# Side-chain changes in a nanobody designed against a plasmid stabilization protein

The target is a plasmid stabilization protein from unclassified Acidobacteriota, or possibly one domain of it. The site lies on a largely helical surface, with nonpolar side chains beside acidic ones, and takes in the protein's N-terminus. All structures and binding outcomes here are computed, and none has been measured.

Target sequence: MNVSEPASLELTEAVRWYEERRPGWGSRLFDSVTDALTLIEAYSEIGSVRQGPFSARQFRVRGFPYVIVYRVRSDDIYVVAVAHTSRRPGYWSHRD

Starting nanobody sequence: QVQLQESGGGLVQAGGSLRVSCAASGRTFSIAGMAWFRQAPGKEREFLAAMNFIGDTEYGDSVRGRFTISRDYAKNSVDLQLDGLRPEDTAVYYCAATLRLDITTSEEDYDYWGQGTQVTVSS

Folding the sequences together gives this model.
């Protein structure tokens, strides 16, 4: 599984945002994301298929308004985004 | 599965320096927390240093100021710079990883371990 640089930056920003508002909540978000990534690694088709020019799936982060956007590739799973659910749908679609 | 591989161990004279490196297979764990431990013969594993995903660090008291942890996010690797080495620093140096953000000094909280690299400091 590969976590893309844009997705890593989104995760960093989200963790810092929650931690600034309440100590320990950044850790809860991070751990919920890594729990989701563990499930996706074990069950690559667990996420819902999204329509668009690139095959992508999404999987909800438990307890937080985020989704993991990922693609299943021949050799691995590629994490395209850690997307806040309030963001414009498909804003990550130019990422490759 | 995370696979961790340490390298850079060897023989060095007292007062010398050495850099040990830990490579993780698969870029999936570019977000993992990484730590270094060591174990000398007949002793328990000792925490040396850790760095989490967002760059927070912690050092063990015995090595603070002498050892420096650094991370290469592009290579998904973590290095430990060992300066001012002494014979009592002789040990097997282990890399470890966790998918939790909070840094811990307890070896039981790390889920993934390398095989270790030998560092030997001669007088």
């Amino acid at each position: 599984m590969n976590v893309s640089e844009p997705a890593s930056l989104e995760l960093t920003e989200a963790v810092r945002w929650y931690e600034e508002r309440r100590p320990g909540w950044g850790s809860r978000l991070f751990d919920s994301v890594t729990d989701a990534l563990t499930l996706i690694e074990a069950y690559s088709e667990i996420g819902s298929v999204r329509q668009g020019p690139f095959s992508a799936r999404q999987f909800r982060v438990r307890g937080f308004p985020y989704v993991i956007v990922y693609r299943v590739r021949s050799d691995d799973i590629y994490v395209v985004a850690v997307a806040h659910t309030s963001r414009r749908p498909g804003y990550w679609s130019h990422r490759d | 599965q995370v696979q961790l591989q340490e390298s850079g161990g060897g023989l060095v004279q007292a007062g010398g320096s050495l850099r040990v490196s830990c490579a993780a297979s698969g870029r999936t764990f570019s977000i993992a927390g990484m730590a270094w431990f060591r174990q000398a013969p007949g002793k328990e594993r000792e925490f040396l240093a850790a760095m989490n995903f967002i760059g927070d660090t912690e050092y063990g008291d015995s090595v603070r100021g002498r050892f420096t942890i650094s991370r290469d996010y592009a290579k998904n690797s973590v290095d430990l710079q060992l300066d001012g080495l002494r014979p009592e620093d002789t040990a097997v140096y282990y890399c470890a990883a966790t998918l939790r953000l909070d840094i811990t000094t307890s070896e039981e909280d790390y889920d993934y371990w390398g095989q270790g690299t030998q560092v030997t400091v001669s007088s």

Residues are numbered sequentially along each chain, not by an antibody scheme. In the starting model, the binder's CDR1 residues Thr28 and Ile31 meet target Met1, Leu11 and Phe30. In CDR2, Phe53 and Ile54 lie along the target helix running through Ser8 and Arg16. CDR3 residues Leu99 to Asp102 address target Ser27, Phe30, Asp31, Thr34 and Asp35. Every change is made to the binder, starting from the best design so far.

## T28F, I31L, R100D and L101P

With T28F, I31L, R100D and L101P, predicted affinity falls far below that of the starting design. The model finds no reliable placement for the variant. Binder Arg100 originally forms salt bridges with target Asp31 and Asp35, which an aspartate would be expected to repel. Proline may also disrupt the backbone hydrogen bond from position 101 to target Asp31. The changes cannot be separated here, and the variant is dropped.

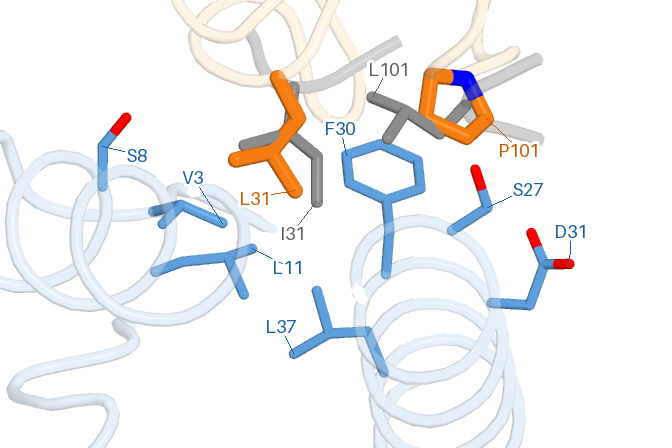
I31L and L101P near target Leu11, Ser27, Phe30 and Asp31, with old side chains in gray, new ones in orange and target residues in blue. In every panel, a dashed line is a polar contact in that particular model; the discussion ignores those that don't recur across predictions.

## R27Y, F53D and L99V

Relative to the starting design, R27Y, F53D and L99V greatly weaken the predicted association, and no dependable binding geometry emerges. Binder Phe53 normally rests against target Ser8, Leu11, Thr12 and Phe30. Placing a small, charged aspartate on this partly nonpolar patch is a plausible cause. However, the variant also replaces Leu99, which contacts target Thr34, and Arg27, which grazes the target's N-terminus.

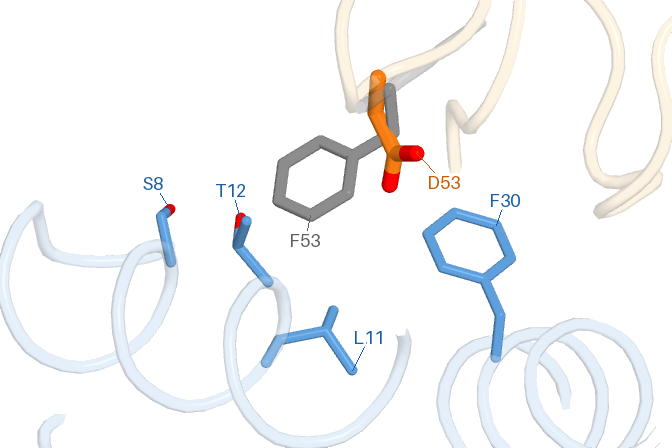
F53D, laid onto the earlier design's pose, beside target Ser8, Leu11, Thr12 and Phe30.

## R27S, S30Y and F53L

Together, R27S, S30Y and F53L weaken the modelled interaction. Binder Leu53 keeps target Leu11, Thr12 and Phe30 but no longer reaches Ser8, while binder Tyr30 gains a hydrogen bond to target Glu41. The nanobody shifts, separating its Leu99 from target Thr34 and its Ile31 from target Phe30. These losses appear to outweigh both the new bond and an added contact between binder Ile54 and target Arg16.

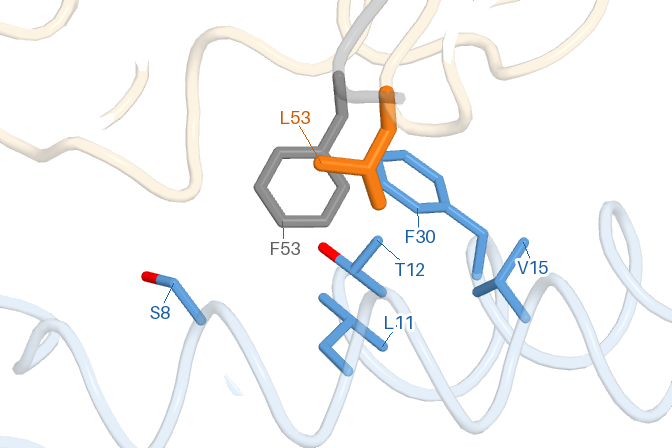
F53L with target Ser8, Leu11, Thr12, Val15 and Phe30.

## L101P

The L101P variant's predicted grip on the target is far looser than before. Binder Leu101 lies against target Ser27 and Phe30, and its backbone hydrogen-bonds to Asp31. With proline there, the complex cannot be modelled with confidence. Proline lacks an amide hydrogen and restricts the backbone, so it probably compromises both the bond and the loop's shape. This change alone could account for the first variant's result.

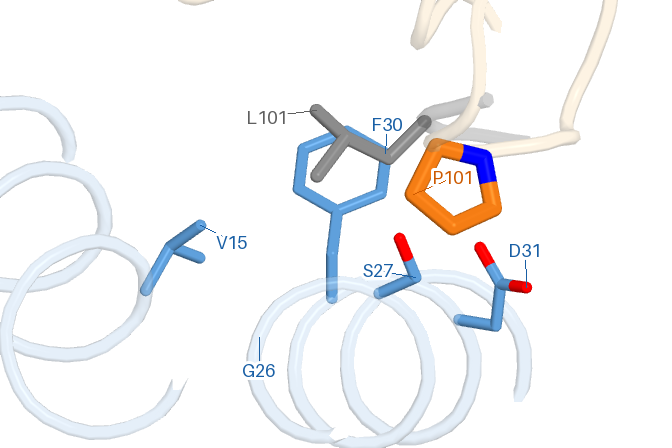
L101P, laid onto the earlier design's pose, near target Val15, Ser27, Phe30 and Asp31.

## T28R, I54L, L101P and I103L

For T28R, I54L, L101P and I103L, computed affinity is greatly diminished, again without a credible placement. Before the changes, binder Thr28 touches target Met1, Ile54 meets target Val15 and Arg16, and Ile103 has no steady partner. Since L101P is sufficient for such a loss, little can be learned about the accompanying changes.

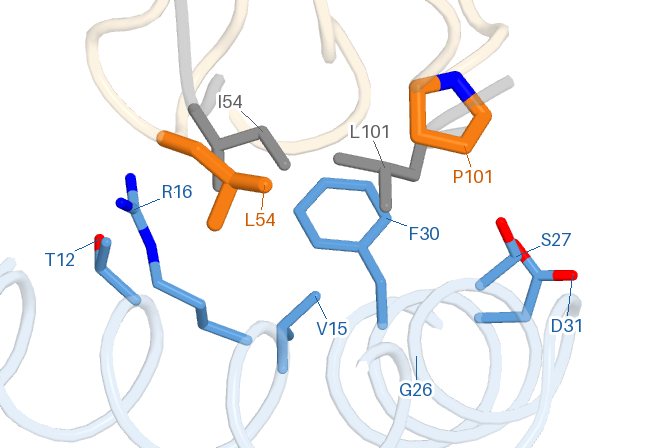
L101P and I54L near target Val15, Arg16, Ser27, Phe30 and Asp31.

## R27S, T28R and L101H

Compared with the starting design, R27S, T28R and L101H weaken the predicted association. Binder Arg28 leaves target Met1 to form hydrogen bonds with Leu37 and Thr38 and a salt bridge with Glu41, while binder Ser27 bonds to Met1 through the backbone. His101 still lies against target Ser27 and Phe30, but the backbone bond to Asp31 is gone. As the nanobody shifts, its Leu99 also loses the bond to target Thr34. New polar contacts at the edge seem a poor exchange for these central ones.

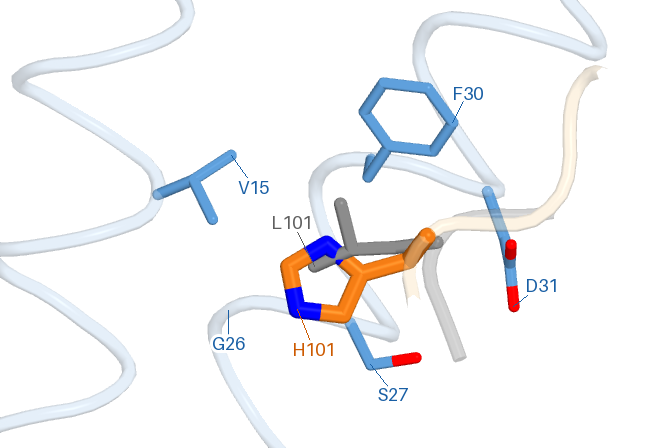
L101H beside target Val15, Ser27, Phe30 and Asp31.

## I31L

I31L on its own strengthens the predicted interaction. Binder Leu31 keeps the contacts with target Leu11 and Phe30 and adds Val3. Leucine branches farther from the backbone than isoleucine, which may let it fit this nonpolar patch better with no change in size. The variant becomes the best design so far.

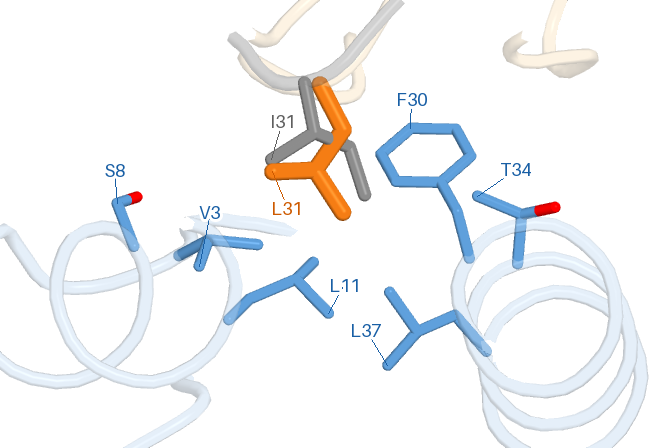
I31L among target Val3, Leu11, Phe30 and Leu37.

## S30F, I54L and L101F

With S30F, I54L and L101F, the modelled grip is much looser than that of the I31L design. Each new side chain nevertheless finds more partners. Binder Phe30 meets target Val3, Ser8, Leu11 and Leu37, Leu54 lies against target Val15 and Arg16, and Phe101 extends to target Val15. But the nanobody moves, its Leu31 loses target Val3 and Leu11, and the backbone bonds from positions 99 and 101 disappear. The combination may be hard to accommodate in this background, and it is not kept.

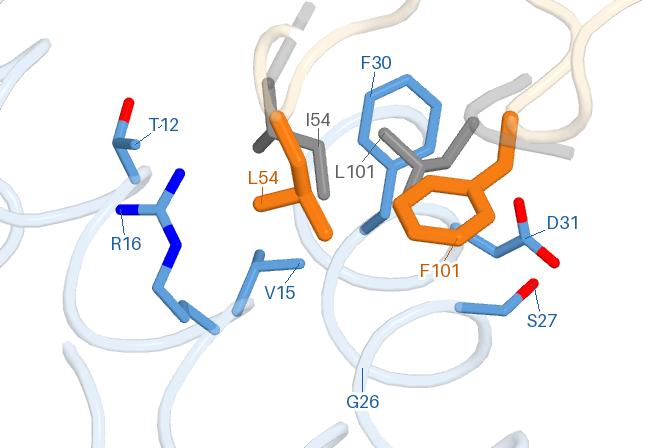
L101F and I54L with target Val15, Arg16, Ser27, Phe30 and Asp31.

## A32Y, I54L, L101F and D102S

The set A32Y, I54L, L101F and D102S improves predicted affinity over the I31L design. Binder Phe101 spans target Val15, Ser27 and Phe30, this time retaining the backbone bond to Asp31. Leu54 trades a backbone bond to target Arg16 for close contact with Val15 and Arg16, and Ser102 preserves the hydrogen bond to target Ser27. Binder Tyr32 has no steady partner, and Leu31 loosens its contacts.

Broader nonpolar coverage with the backbone bond to target Asp31 intact may explain the gain, although no single change can be credited. All four are carried forward.

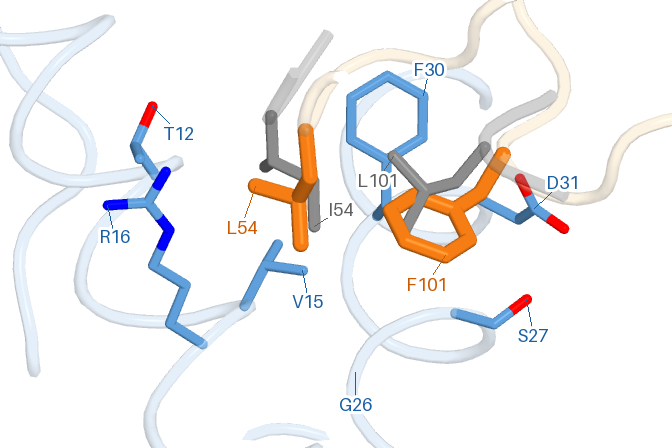
L101F and I54L near target Thr12, Val15, Arg16, Ser27, Phe30 and Asp31.

## S30D, L54Y and F101N

Relative to the best design so far, S30D, L54Y and F101N sharply weaken the computed association, leaving the variant's position uncertain. Asparagine is smaller and more polar than binder Phe101 and would cover target Val15 and Phe30 poorly. Tyr54 might also crowd target Val15 and Arg16, while Asp30 brings a charge near target Ser8. Any of these could contribute.

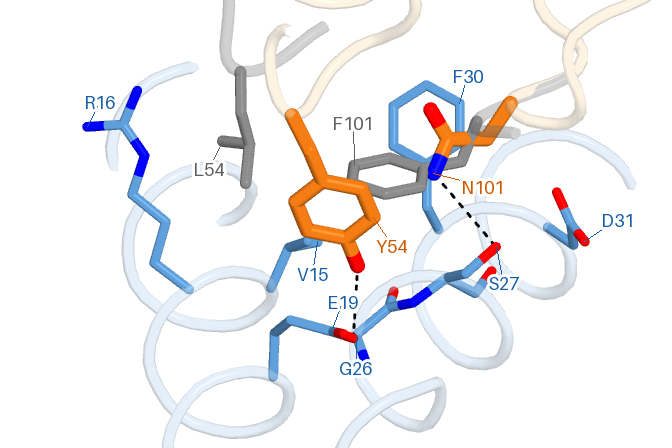
F101N and L54Y near target Val15, Arg16, Glu19, Ser27 and Phe30.

## S30F

By itself, S30F leaves the predicted interaction about as it was. Binder Ser30 only brushes target Ser8, whereas the phenylalanine lies against Val3 and Ser8. Binder Leu31 also regains contact with target Phe30. The ring is evidently tolerated in this background, but the added contacts bring no clear benefit, and the change is not adopted.

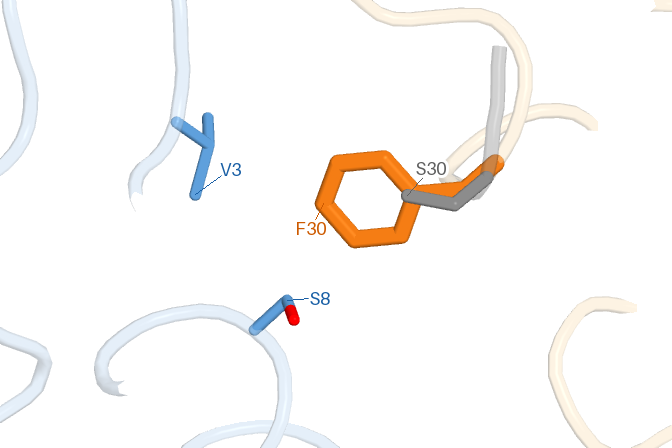
S30F beside target Val3 and Ser8.

## S30F, L31I and D56N

The variant carrying S30F, L31I and D56N has a much looser predicted grip than the best design so far. Binder Phe30 again meets target Val3 and Ser8. Ile31, like the leucine it replaces, makes only glancing contacts, and position 56 has no steady partner before or after. Arg100 even gains a salt bridge with target Asp31, so the contacts do not explain the loss. Because S30F alone is neutral, L31I, D56N or their combination with it is implicated. A cost from L31I would agree with the earlier preference for leucine.

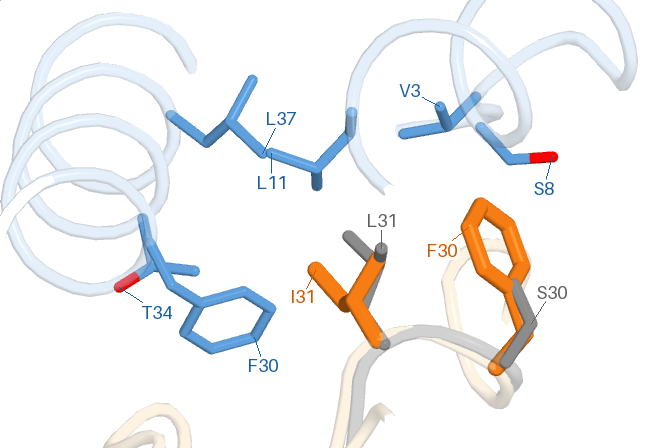
L31I and S30F with target Val3, Ser8, Leu11, Phe30 and Leu37.

## R27H, T28P, F53L and S102D

Predicted affinity is greatly diminished by R27H, T28P, F53L and S102D. Binder His27 hydrogen-bonds to target Met1 and Asn2, but gives up the arginine's salt bridge with target Asp76, along with an unfavorable approach to Arg73. Pro28 moves from target Met1 to Val3, Leu53 loses target Leu11, and Asp102 only skims target Ser27. The backbone bonds from binder Leu99 to target Thr34 and from binder Phe101 to target Asp31 both vanish. Again, peripheral gains do not appear to compensate for a loosened CDR3.

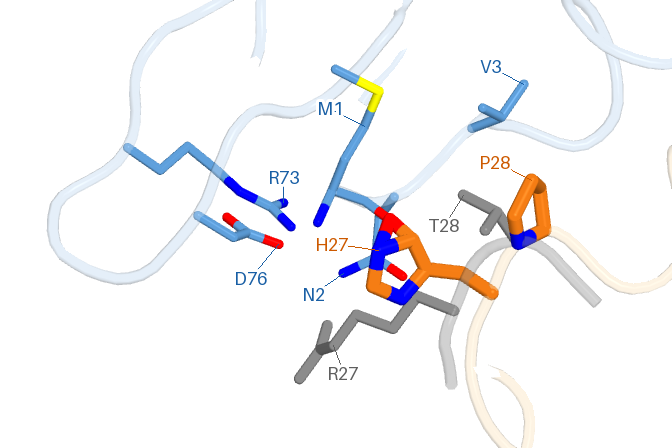
R27H and T28P with target Met1, Asn2, Val3, Arg73 and Asp76.

## S30F, I103L and T104Y

Relative to the best design so far, S30F, I103L and T104Y strengthen the predicted association. As with S30F alone, binder Phe30 rests on target Val3 and Ser8, and binder Leu31 recovers target Phe30. Binder Ser102 loses its hydrogen bond to target Ser27. Neither Leu103 nor Tyr104 contacts the target steadily, yet they distinguish this variant from the neutral S30F one. An indirect effect on CDR3 shape is possible, but the contacts do not establish it. All three changes are carried forward.

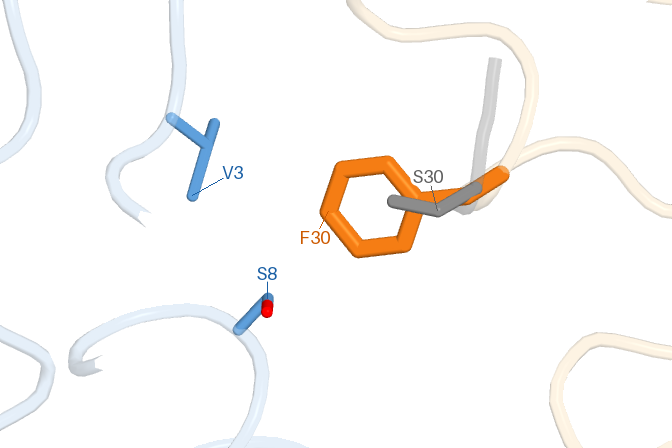
S30F next to target Val3 and Ser8.

## L31P, R100L and F101L

In combination, L31P, R100L and F101L severely weaken the modelled interaction, and no trustworthy arrangement is found. Leu100 cannot reproduce the arginine's salt bridge with target Asp35, and proline may distort CDR1 where binder Leu31 meets target Phe30. Leucine at position 101 supports a well-defined complex in earlier designs, so the other two changes are the likelier causes.

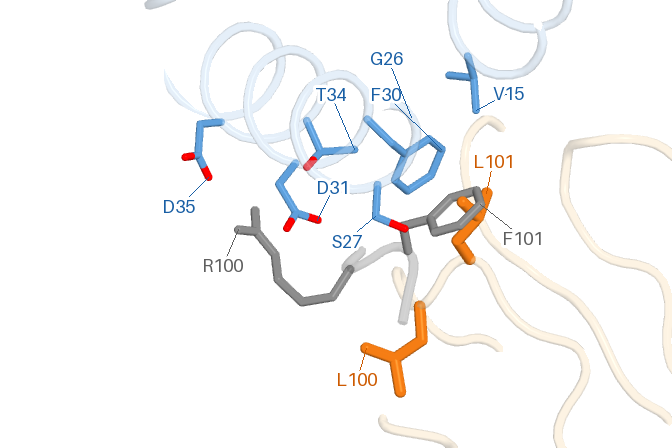
F101L and R100L near target Val15, Phe30, Asp31, Thr34 and Asp35.

## F53L, L54G, L99I and F101N

With F53L, L54G, L99I and F101N, the predicted grip is far looser than before, and the nanobody cannot be placed reliably. Shrinking binder positions 53, 54 and 101 would strip much of the nonpolar cover from target Leu11, Val15 and Phe30. Isoleucine at position 99 may also disturb the contact with target Thr34. The individual contributions remain unresolved.

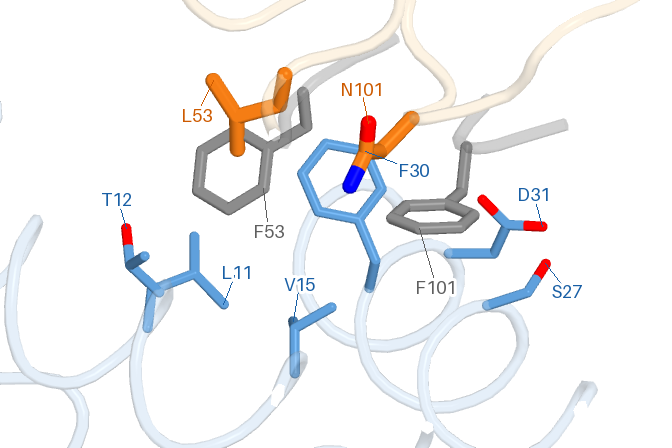
F53L and F101N, laid onto the earlier design's pose, near target Leu11, Thr12, Val15, Ser27 and Phe30.

## The final design

The best design overall carries S30F, I31L, A32Y, I54L, L101F, D102S, I103L and T104Y. It is predicted to bind far better than the starting nanobody, and its interface is modelled with confidence.

Final sequence: QVQLQESGGGLVQAGGSLRVSCAASGRTFFLYGMAWFRQAPGKEREFLAAMNFLGDTEYGDSVRGRFTISRDYAKNSVDLQLDGLRPEDTAVYYCAATLRFSLYTSEEDYDYWGQGTQVTVSS

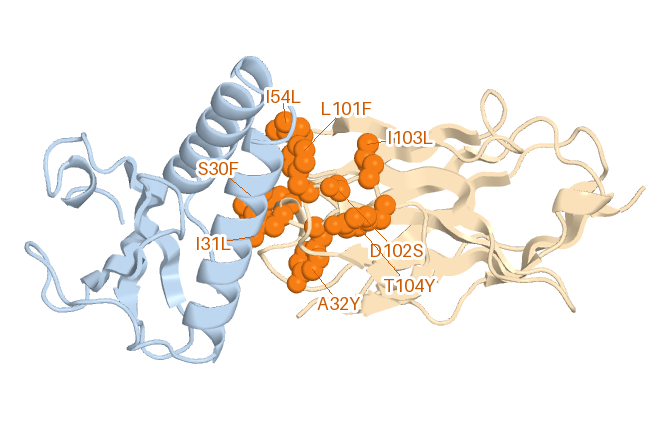
The final complex, with the target in pale blue, the binder in pale orange and side chains that differ from the start as orange spheres.

## What the predictions favor at this site

The predictions favor large nonpolar side chains over target Leu11, Val15 and Phe30, supplied by binder Phe53, Leu54 and Phe101. Leucine is preferred to isoleucine at binder position 31. A phenylalanine at binder position 30 can cover target Val3 and Ser8, though it is neutral alone. Beside the nonpolar patch, target Asp31 and Asp35 suit a positive charge, provided by binder Arg100.

The backbone hydrogen bonds from binder Leu99 to target Thr34 and from binder position 101 to target Asp31 appear worth preserving, since every variant seen to lose either has weaker predicted binding. The bond from binder position 102 to target Ser27 seems dispensable.

Proline at binder position 101 is the clearest thing to avoid. On evidence from combined changes only, the predictions also disfavor polar side chains there, smaller ones at position 53, removal of Arg100, and new edge contacts that come at the expense of the CDR3 backbone bonds.